Interviewer: How does a nanobody grip a site that mixes oily side chains with charged and polar ones, across both helices and strands? The target is a NIPSNAP protein from Bradyrhizobium.

Target sequence: MAIVQFTRFKSDKPEEMIKTAKQAKAIFEKHGAEFLRLSRFHTGMWAGEFLISTRYSSWEVYGKVQEALAKDEAFTKLYANTATFAELKGRNIAVGIDL

Starting nanobody: EVQLVESGGGLVQPGGSLRLSCAASGRTDSIGVMAWYRQAPGKGRELVAGIVQGKYTNYADSVKGRFTISRDNAKNTLYLQMNSLRPEDTAVYYCAAILKRNLGGFGPGLLNVDYWGQGTLVTVSS

The predicted pose of the binder on its target:
Amino acid sequence: MAIVQFTRFKSDKPEEMIKTAKQAKAIFEKHGAEFLRLSRFHTGMWAGEFLISTRYSSWEVYGKVQEALAKDEAFTKLYANTATFAELKGRNIAVGIDL
Amino acid sequence: EVQLVESGGGLVQPGGSLRLSCAASGRTDSIGVMAWYRQAPGKGRELVAGIVQGKYTNYADSVKGRFTISRDNAKNTLYLQMNSLRPEDTAVYYCAAILKRNLGGFGPGLLNVDYWGQGTLVTVSS
């Protein structure tokens, strides 16, 4: 049962968002996330905002990745730097439904 | 849980200095980030400075070189030394804490703050 976390950001610095997402992708996937992707909303009430999507194969994997990130020095530094140019607008977890 | 109590706000002239304190109590070992936010009249809260995992500091561009964030681990107290104060620094200053378990959600910002203090007013006027 797949777990996907969606995190929306507002930022007027798209190049910094891309650099951050590249670094975050390497760190999240190293610890067991299936992927990290960066998108930008094209339409709707969130048009122009950034979306980071992270996917996990199970709740157990999600929990292990969260614990590992909290101890990861590179992630801690990345987190501190991101706060200076990006504003969290929302975060949601979706649970996959098998079809 | 975690409780945060700010102190040290007040009235100060432009160019002056002020030191804010935030005493943390409760399950302080669960805190991953401590930070100062501020809210000027008619504006939203904005990050002023933070310490992530007791190690990496960050600052808003508007306060770099003038403000210094620090933490006394023995006292579980966060400090903000504010030098060269300007009228635009006038705001209510809030201490904020983010739990370690919530850092891996990758989303610094107001919505990620787990605990807030009550706020302390800083007024900079000539």
């Amino acid at each position: 049962m797949a777990i996907v976390q969606f995190t929306r950001f507002k930022s007027d610095k798209p190049e910094e968002m891309i650099k951050t997402a590249k670094q975050a992708k390497a760190i999240f996937e190293k610890h067991g996330a299936e992927f990290l992707r960066l998108s930008r909303f094209h339409t709707g009430m969130w048009a122009g905002e950034f979306l980071i999507s992270t996917r996990y194969s199970s709740w157990e994997v999600y929990g292990k990745v969260q614990e590992a990130l909290a101890k990861d020095e590179a992630f801690t530094k990345l987190y501190a730097n991101t706060a200076t140019f990006a504003e969290l607008k929302g975060r949601n977890i979706a649970v996959g439904i098998d079809l | 849980e975690v409780q945060l109590v700010e102190s040290g706000g007040g009235l100060v002239q432009p160019g002056g200095s002020l030191r804010l304190s935030c005493a943390a109590s409760g399950r302080t070992d669960s805190i991953g980030v401590m930070a100062w936010y501020r809210q000027a009249p008619g504006k939203g809260r904005e990050l002023v400075a933070g310490i992530v995992q007791g190690k990496y500091t960050n600052y808003a561009d508007s306060v770099k070189g003038r403000f210094t964030i620090s933490r006394d681990n023995a006292k579980n107290t966060l400090y903000l030394q504010m030098n060269s104060l300007r009228p635009e620094d006038t705001a209510v200053y809030y201490c904020a804490a983010i739990l370690k378990r919530n850092l891996g959600g990758f989303g610094p910002g107001l919505l990620n703050v787990d605990y807030w203090g009550q706020g302390t007013l800083v007024t900079v006027s000539s």

Designer: It must cover the oily surface while giving buried polar groups hydrogen-bond partners. All structures and outcomes here are model predictions, not experimental findings. Numbering is sequential along each chain, without an antibody scheme.

Interviewer: What happens with p.Val52His, p.Asn58Val and p.Asn112Trp in the binder?

Designer: Val52 rests against target Thr76, Tyr79 and Ala80. Asn58 hydrogen-bonds to that alanine's backbone, and Asn112 to target Tyr79 and Arg91. The mutant is predicted to impair binding severely. No reliable pose emerges, and no single mutation can be blamed.

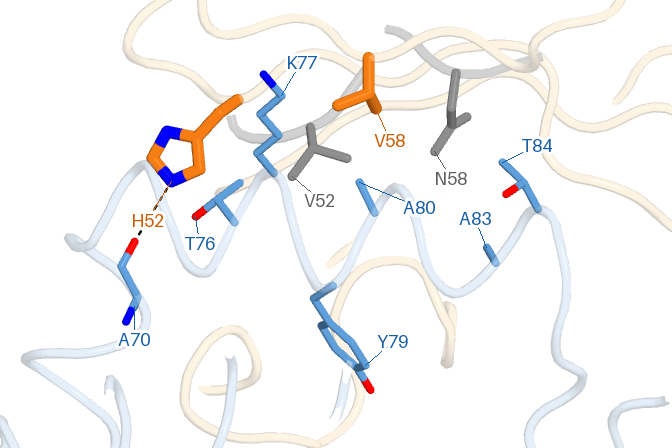
Mutations p.Val52His and p.Asn58Val near target Thr76, Tyr79 and Ala80, with old side chains gray, new ones orange and target residues blue. Dashes in these pictures mark polar contacts in a single prediction; only those that persist from model to model count as bonds in the text.

Interviewer: And p.Val52Trp alone?

Designer: Replacing that same helix-facing valine is expected to hurt badly. The complex becomes uncertain, perhaps because tryptophan is too bulky here.

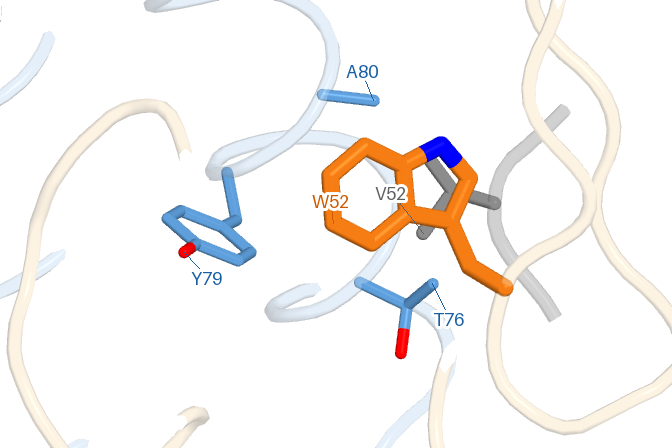
Mutation p.Val52Trp beside target Thr76, Tyr79 and Ala80.

Interviewer: What about p.Lys100Phe, p.Gly109Met and p.Asn112Tyr in CDR3?

Designer: Lys100 grazes target Ala70, Gly109 grazes target Leu88, and Asn112 bridges target Tyr79 and Arg91. This mutant greatly underperforms in silico, with no dependable pose. Losing the polar bridge is one possible cause.

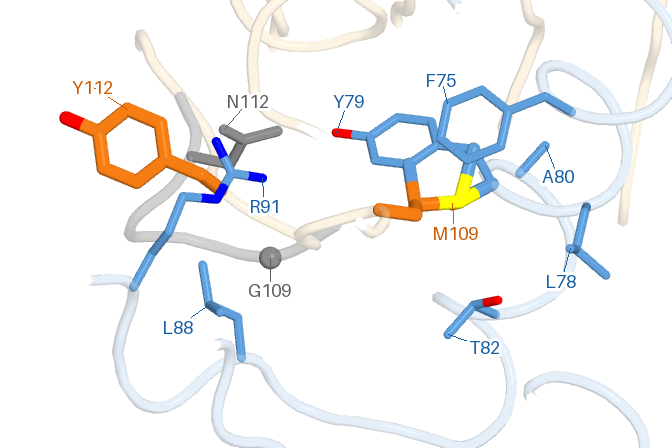
Mutations p.Asn112Tyr and p.Gly109Met near target Tyr79, Leu88 and Arg91.

Interviewer: How do p.Tyr56Arg, p.Pro108Glu and p.Asn112Asp fare?

Designer: Tyr56 hydrogen-bonds to target Glu73, Pro108 nestles among target Phe9, Tyr79, Thr82 and Ala83, and Asn112 makes its bridge. The set is expected to reduce affinity sharply. Its placement is unclear, but burying charge in the proline's largely oily surroundings could be costly.

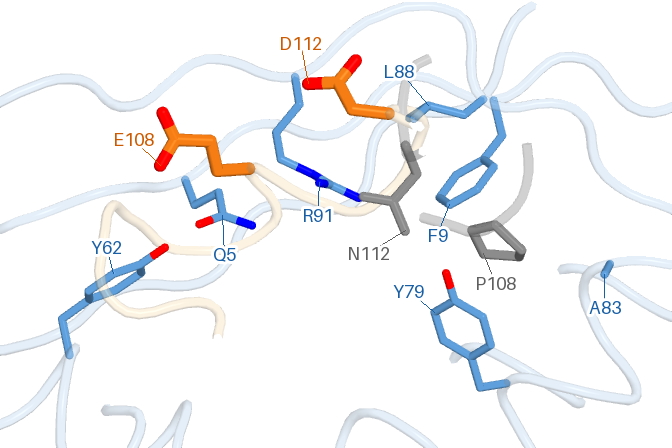
Mutations p.Pro108Glu and p.Asn112Asp, overlaid on the earlier pose, near target Phe9, Tyr79 and Arg91.

Interviewer: What does p.Gln53Gly do?

Designer: Gln53 hydrogen-bonds to the target's Ala70 backbone and touches its Thr76. Predicted binding is essentially unchanged, so the starting design remains the incumbent. Glycine makes no lasting contact, suggesting those interactions contribute little.

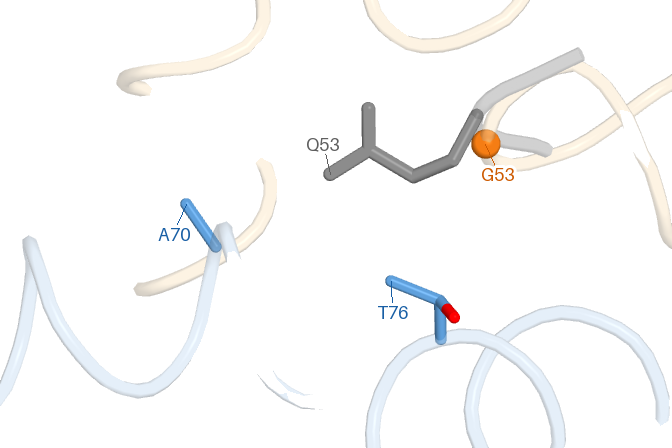
Mutation p.Gln53Gly beside target Ala70 and Thr76.

Interviewer: And p.Arg101Ile, p.Pro108Ala and p.Gly109Leu?

Designer: Arg101 and Gly109 only brush target Gln66 and Leu88, respectively, while Pro108 fills its niche. Together the mutations are expected to hurt greatly. No trustworthy pose results; replacing proline and glycine may reshape the loop.

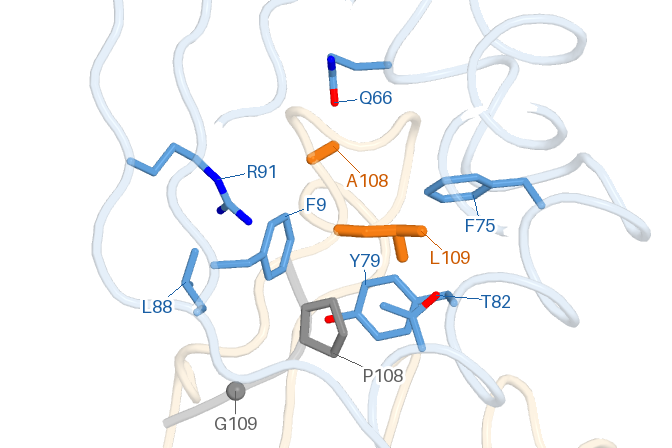
Mutations p.Pro108Ala and p.Gly109Leu, overlaid on the earlier pose, near target Phe9, Tyr79 and Leu88.

Interviewer: What about p.Gln53Asn, p.Ile98Glu and p.Gly105Tyr?

Designer: Gln53 meets target Ala70 and Thr76, Ile98 skims target Tyr79, and Gly105's backbone hydrogen-bonds to target Gln5, Gln66 and Arg91. This mutant is predicted to improve binding and becomes the incumbent. Asn53 keeps the glutamine's contacts, Glu98 hydrogen-bonds to target Tyr79, and Tyr105 lies against target Arg91 instead of bonding to it. The added contacts may outweigh the losses, which include binder Gly104's bond to target Gln66.

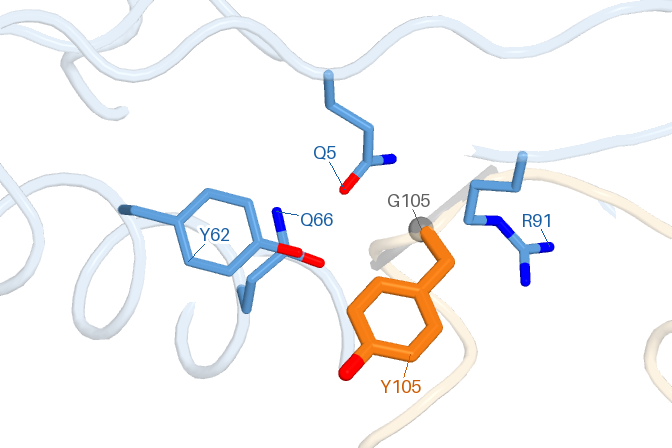
Mutation p.Gly105Tyr among target Gln5, Tyr62, Gln66 and Arg91.

Interviewer: How about p.Asn53Gln, p.Glu98Ile and p.Asn102Tyr?

Designer: Asn53 and Glu98 hold the contacts just described, while Asn102 has no steady partner. In silico, the mutant underperforms the incumbent. Tyr102 finds no partner either, and Ile98 loses the bond to target Tyr79, which may matter in this combination.

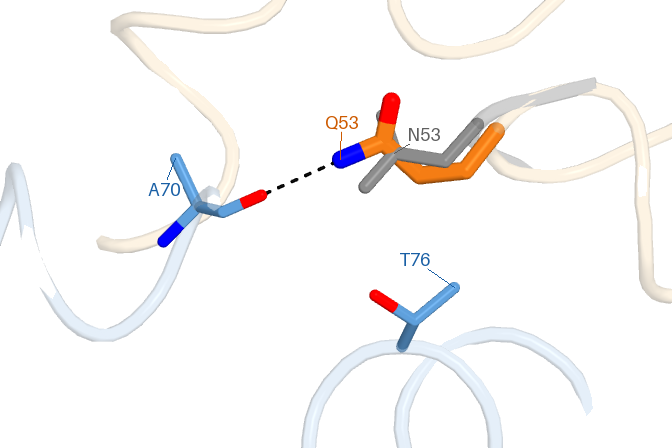
Mutation p.Asn53Gln beside target Ala70 and Thr76.

Interviewer: And p.Tyr56Phe, p.Asn58Asp and p.Tyr59Phe in CDR2?

Designer: Tyr56 bonds to target Glu73, Asn58 bonds to the target's Ala80 backbone, and Tyr59 grazes target Thr84. These mutations are expected to reduce affinity steeply. The pose is unresolved, but the new side chains cannot ordinarily donate hydrogen bonds, a plausible cost.

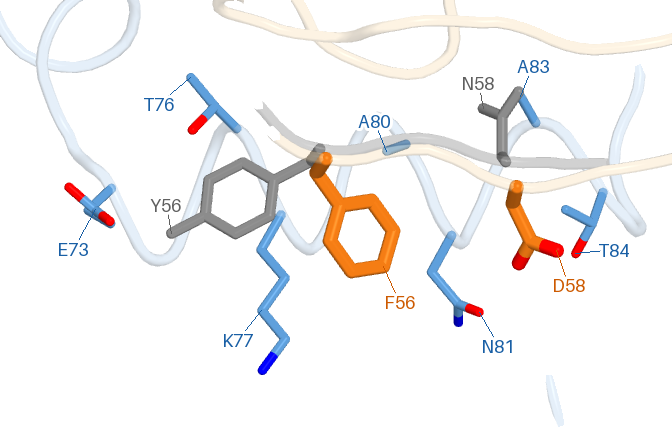
Mutations p.Tyr56Phe and p.Asn58Asp, overlaid on the earlier pose, near target Glu73, Ala80 and Thr84.

Interviewer: What does p.Pro108Trp do alone?

Designer: Besides filling its niche, Pro108 shares a backbone hydrogen bond with target Leu88. Tryptophan is predicted to impair binding severely. No convincing complex forms, possibly because its rigid rings cannot fit.

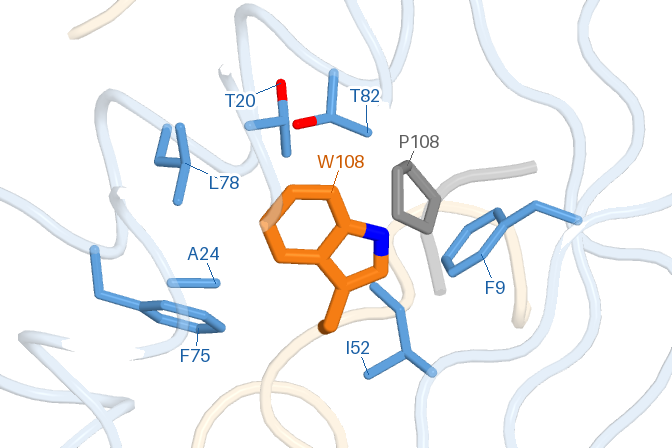
Mutation p.Pro108Trp, overlaid on the earlier pose, near target Phe9, Phe75 and Thr82.

Interviewer: What of p.Val52Ile, p.Asn53Ser and p.Pro108Ser?

Designer: Val52 and Asn53 both touch target Thr76, and Pro108 sits against target Phe9 and Tyr79. The mutant underperforms heavily in silico. With no credible pose, contacts cannot explain why.

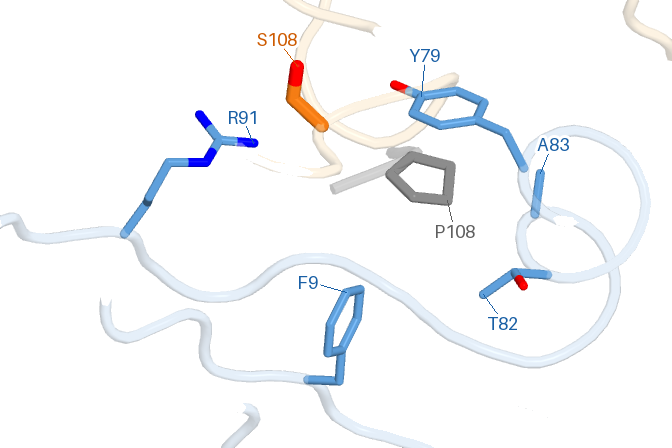
Mutation p.Pro108Ser, overlaid on the earlier pose, near target Phe9, Tyr79 and Ala83.

Interviewer: And p.Tyr56Trp, p.Glu98Ile and p.Pro108Met?

Designer: Tyr56 bonds to target Glu73, Glu98 to target Tyr79, and Pro108 to the target's Leu88 backbone. This combination is expected to enhance affinity and becomes the incumbent. Trp56 hydrogen-bonds to target Thr76, Met108 lies against target Tyr79 and Ala83, and Ile98 hardly reaches the target. Several hydrogen bonds disappear, but binder Val33 gains contact with target Tyr79, and binder Lys100 and Leu103 with target Ala70. Broader packing may compensate, with flexible methionine fitting where tryptophan apparently cannot.

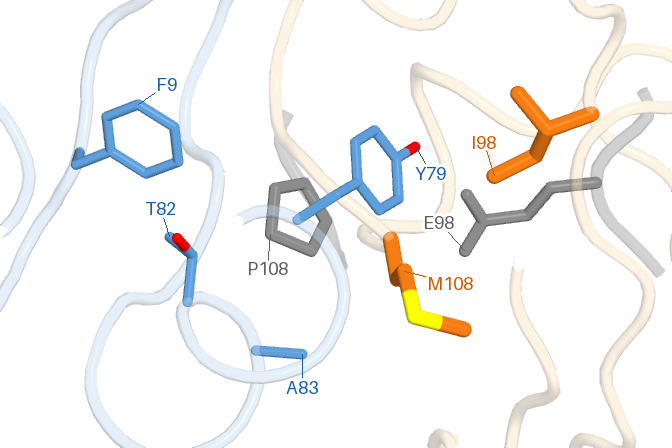
Mutations p.Pro108Met and p.Glu98Ile near target Phe9, Tyr79 and Ala83.

Interviewer: How do p.Gly104Ala, p.Tyr105Trp and p.Phe106Arg fare?

Designer: Gly104's backbone bonds to target Gln66, and Tyr105 covers target Gln5, Arg91 and Ile93. Phe106 occupies a target pocket including Phe9, Phe28, Ile52, Phe75 and Leu78. The mutations are expected to hurt severely. No pose is secure; placing arginine's charge in that oily pocket is a likely contributor.

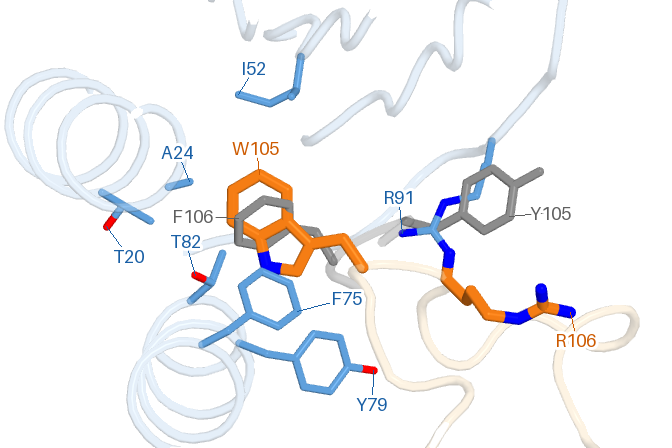
Mutations p.Tyr105Trp and p.Phe106Arg near target Ile52, Phe75 and Arg91.

Interviewer: What about p.Leu111Asp?

Designer: Leu111 lightly skirts the target strand from Leu88 to Arg91. Aspartate is expected to help, and this mutant becomes the incumbent. Asp111's backbone hydrogen-bonds to target Arg91. Its negative charge may also suit a strand carrying lysine and arginine, though it forms no predicted salt bridge.

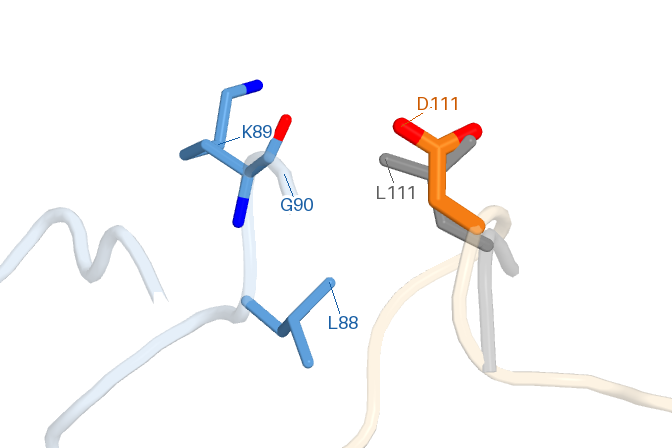
Mutation p.Leu111Asp beside target Leu88, Lys89 and Gly90.

Interviewer: And p.Leu103Tyr, p.Tyr105Trp and p.Met108Ile?

Designer: Leu103 touches target Ala70 and Tyr79, Tyr105 touches target Gln5, Thr7 and Arg91, and Met108 touches target Tyr79 and Ala83. The mutant underperforms by a wide margin in silico. Tyr103 adds target Thr76, Trp105 shifts toward target Asn92 and Ile93, and Ile108 keeps methionine's partners. However, target Arg91 loses its hydrogen bond with binder Asn112 and its salt bridge with binder Asp114, while binder Asn58 loses its bond to target Ala80. Extra bulk may displace these polar links.

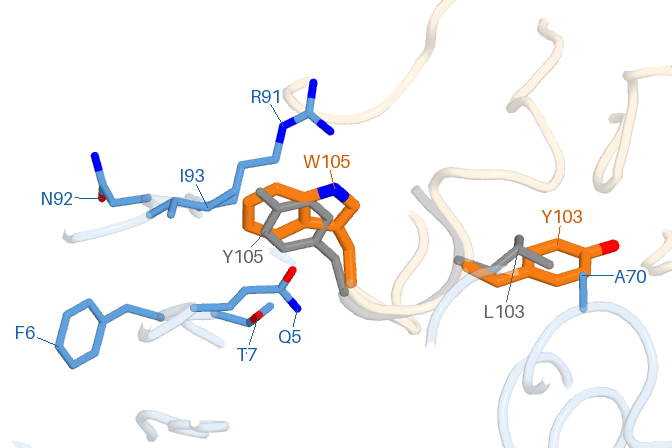
Mutations p.Tyr105Trp and p.Leu103Tyr near target Gln5, Ala70, Arg91 and Ile93.

Interviewer: What does p.Trp56Tyr do?

Designer: Trp56 bonds to target Thr76 and leans on target Lys77. The mutant performs about equally in silico, so the incumbent stays. Tyr56 bonds to target Glu73, and binder Asn53 gains bonds to target Ala70 and Thr76. Either aromatic donor seems adequate.

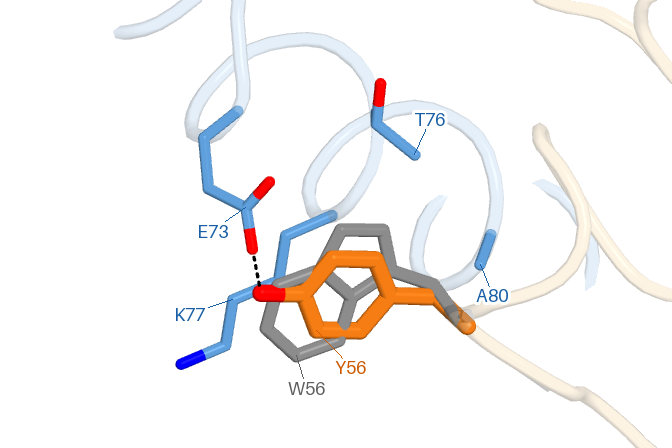
Mutation p.Trp56Tyr beside target Glu73, Thr76 and Lys77.

Interviewer: And p.Val52Met?

Designer: Val52 still rests against target Thr76, Tyr79 and Ala80. Methionine is predicted to impair binding. It trades target Ala80 for Phe75, while binder Trp56 and Gly104 lose bonds to target Thr76 and Gln5, respectively. Despite new contacts elsewhere, the longer chain may push the binder out of alignment.

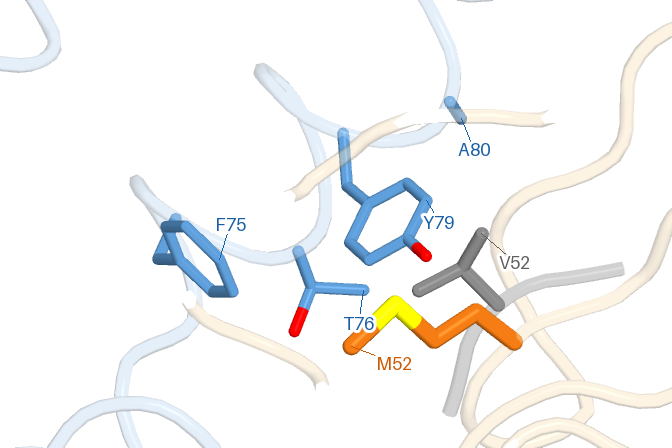
Mutation p.Val52Met beside target Phe75, Thr76, Tyr79 and Ala80.

Interviewer: Which design leads overall?

Designer: The one carrying p.Gln53Asn, p.Tyr56Trp, p.Gly105Tyr, p.Pro108Met and p.Leu111Asp, which far outperforms the start in silico.

Its sequence: EVQLVESGGGLVQPGGSLRLSCAASGRTDSIGVMAWYRQAPGKGRELVAGIVNGKWTNYADSVKGRFTISRDNAKNTLYLQMNSLRPEDTAVYYCAAILKRNLGYFGMGLDNVDYWGQGTLVTVSS

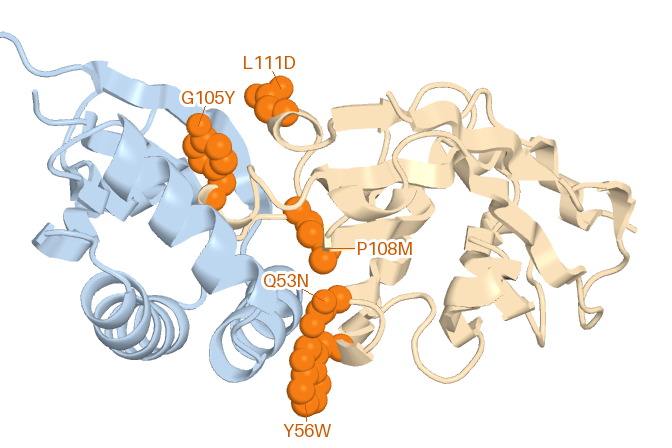
The whole final complex, target pale blue and binder pale orange, with side chains that differ from the start as orange spheres.

Interviewer: What does this target want from a binder?

Designer: Along the target's helical face, the predictions favor the binder's compact Val52, tyrosine or tryptophan at 56, and hydrogen-bonding Asn58, with Lys55 pairing with target Glu73. Binder position 53 seems forgiving.

In CDR3, they favor Phe106 in the oily pocket, Tyr105 against the strands and flexible Met108 beside target Tyr79, although that evidence comes from combined mutations. Around target Arg91, they favor the binder's polar Asp111, Asn112 and Asp114, with only Asp111's benefit isolated.

They argue against larger side chains at binder position 52 and tryptophan at 108. More tentatively, they disfavor charge at 106 or 108, replacing Asn112, and bulk that gains packing at the expense of the polar links to target Arg91.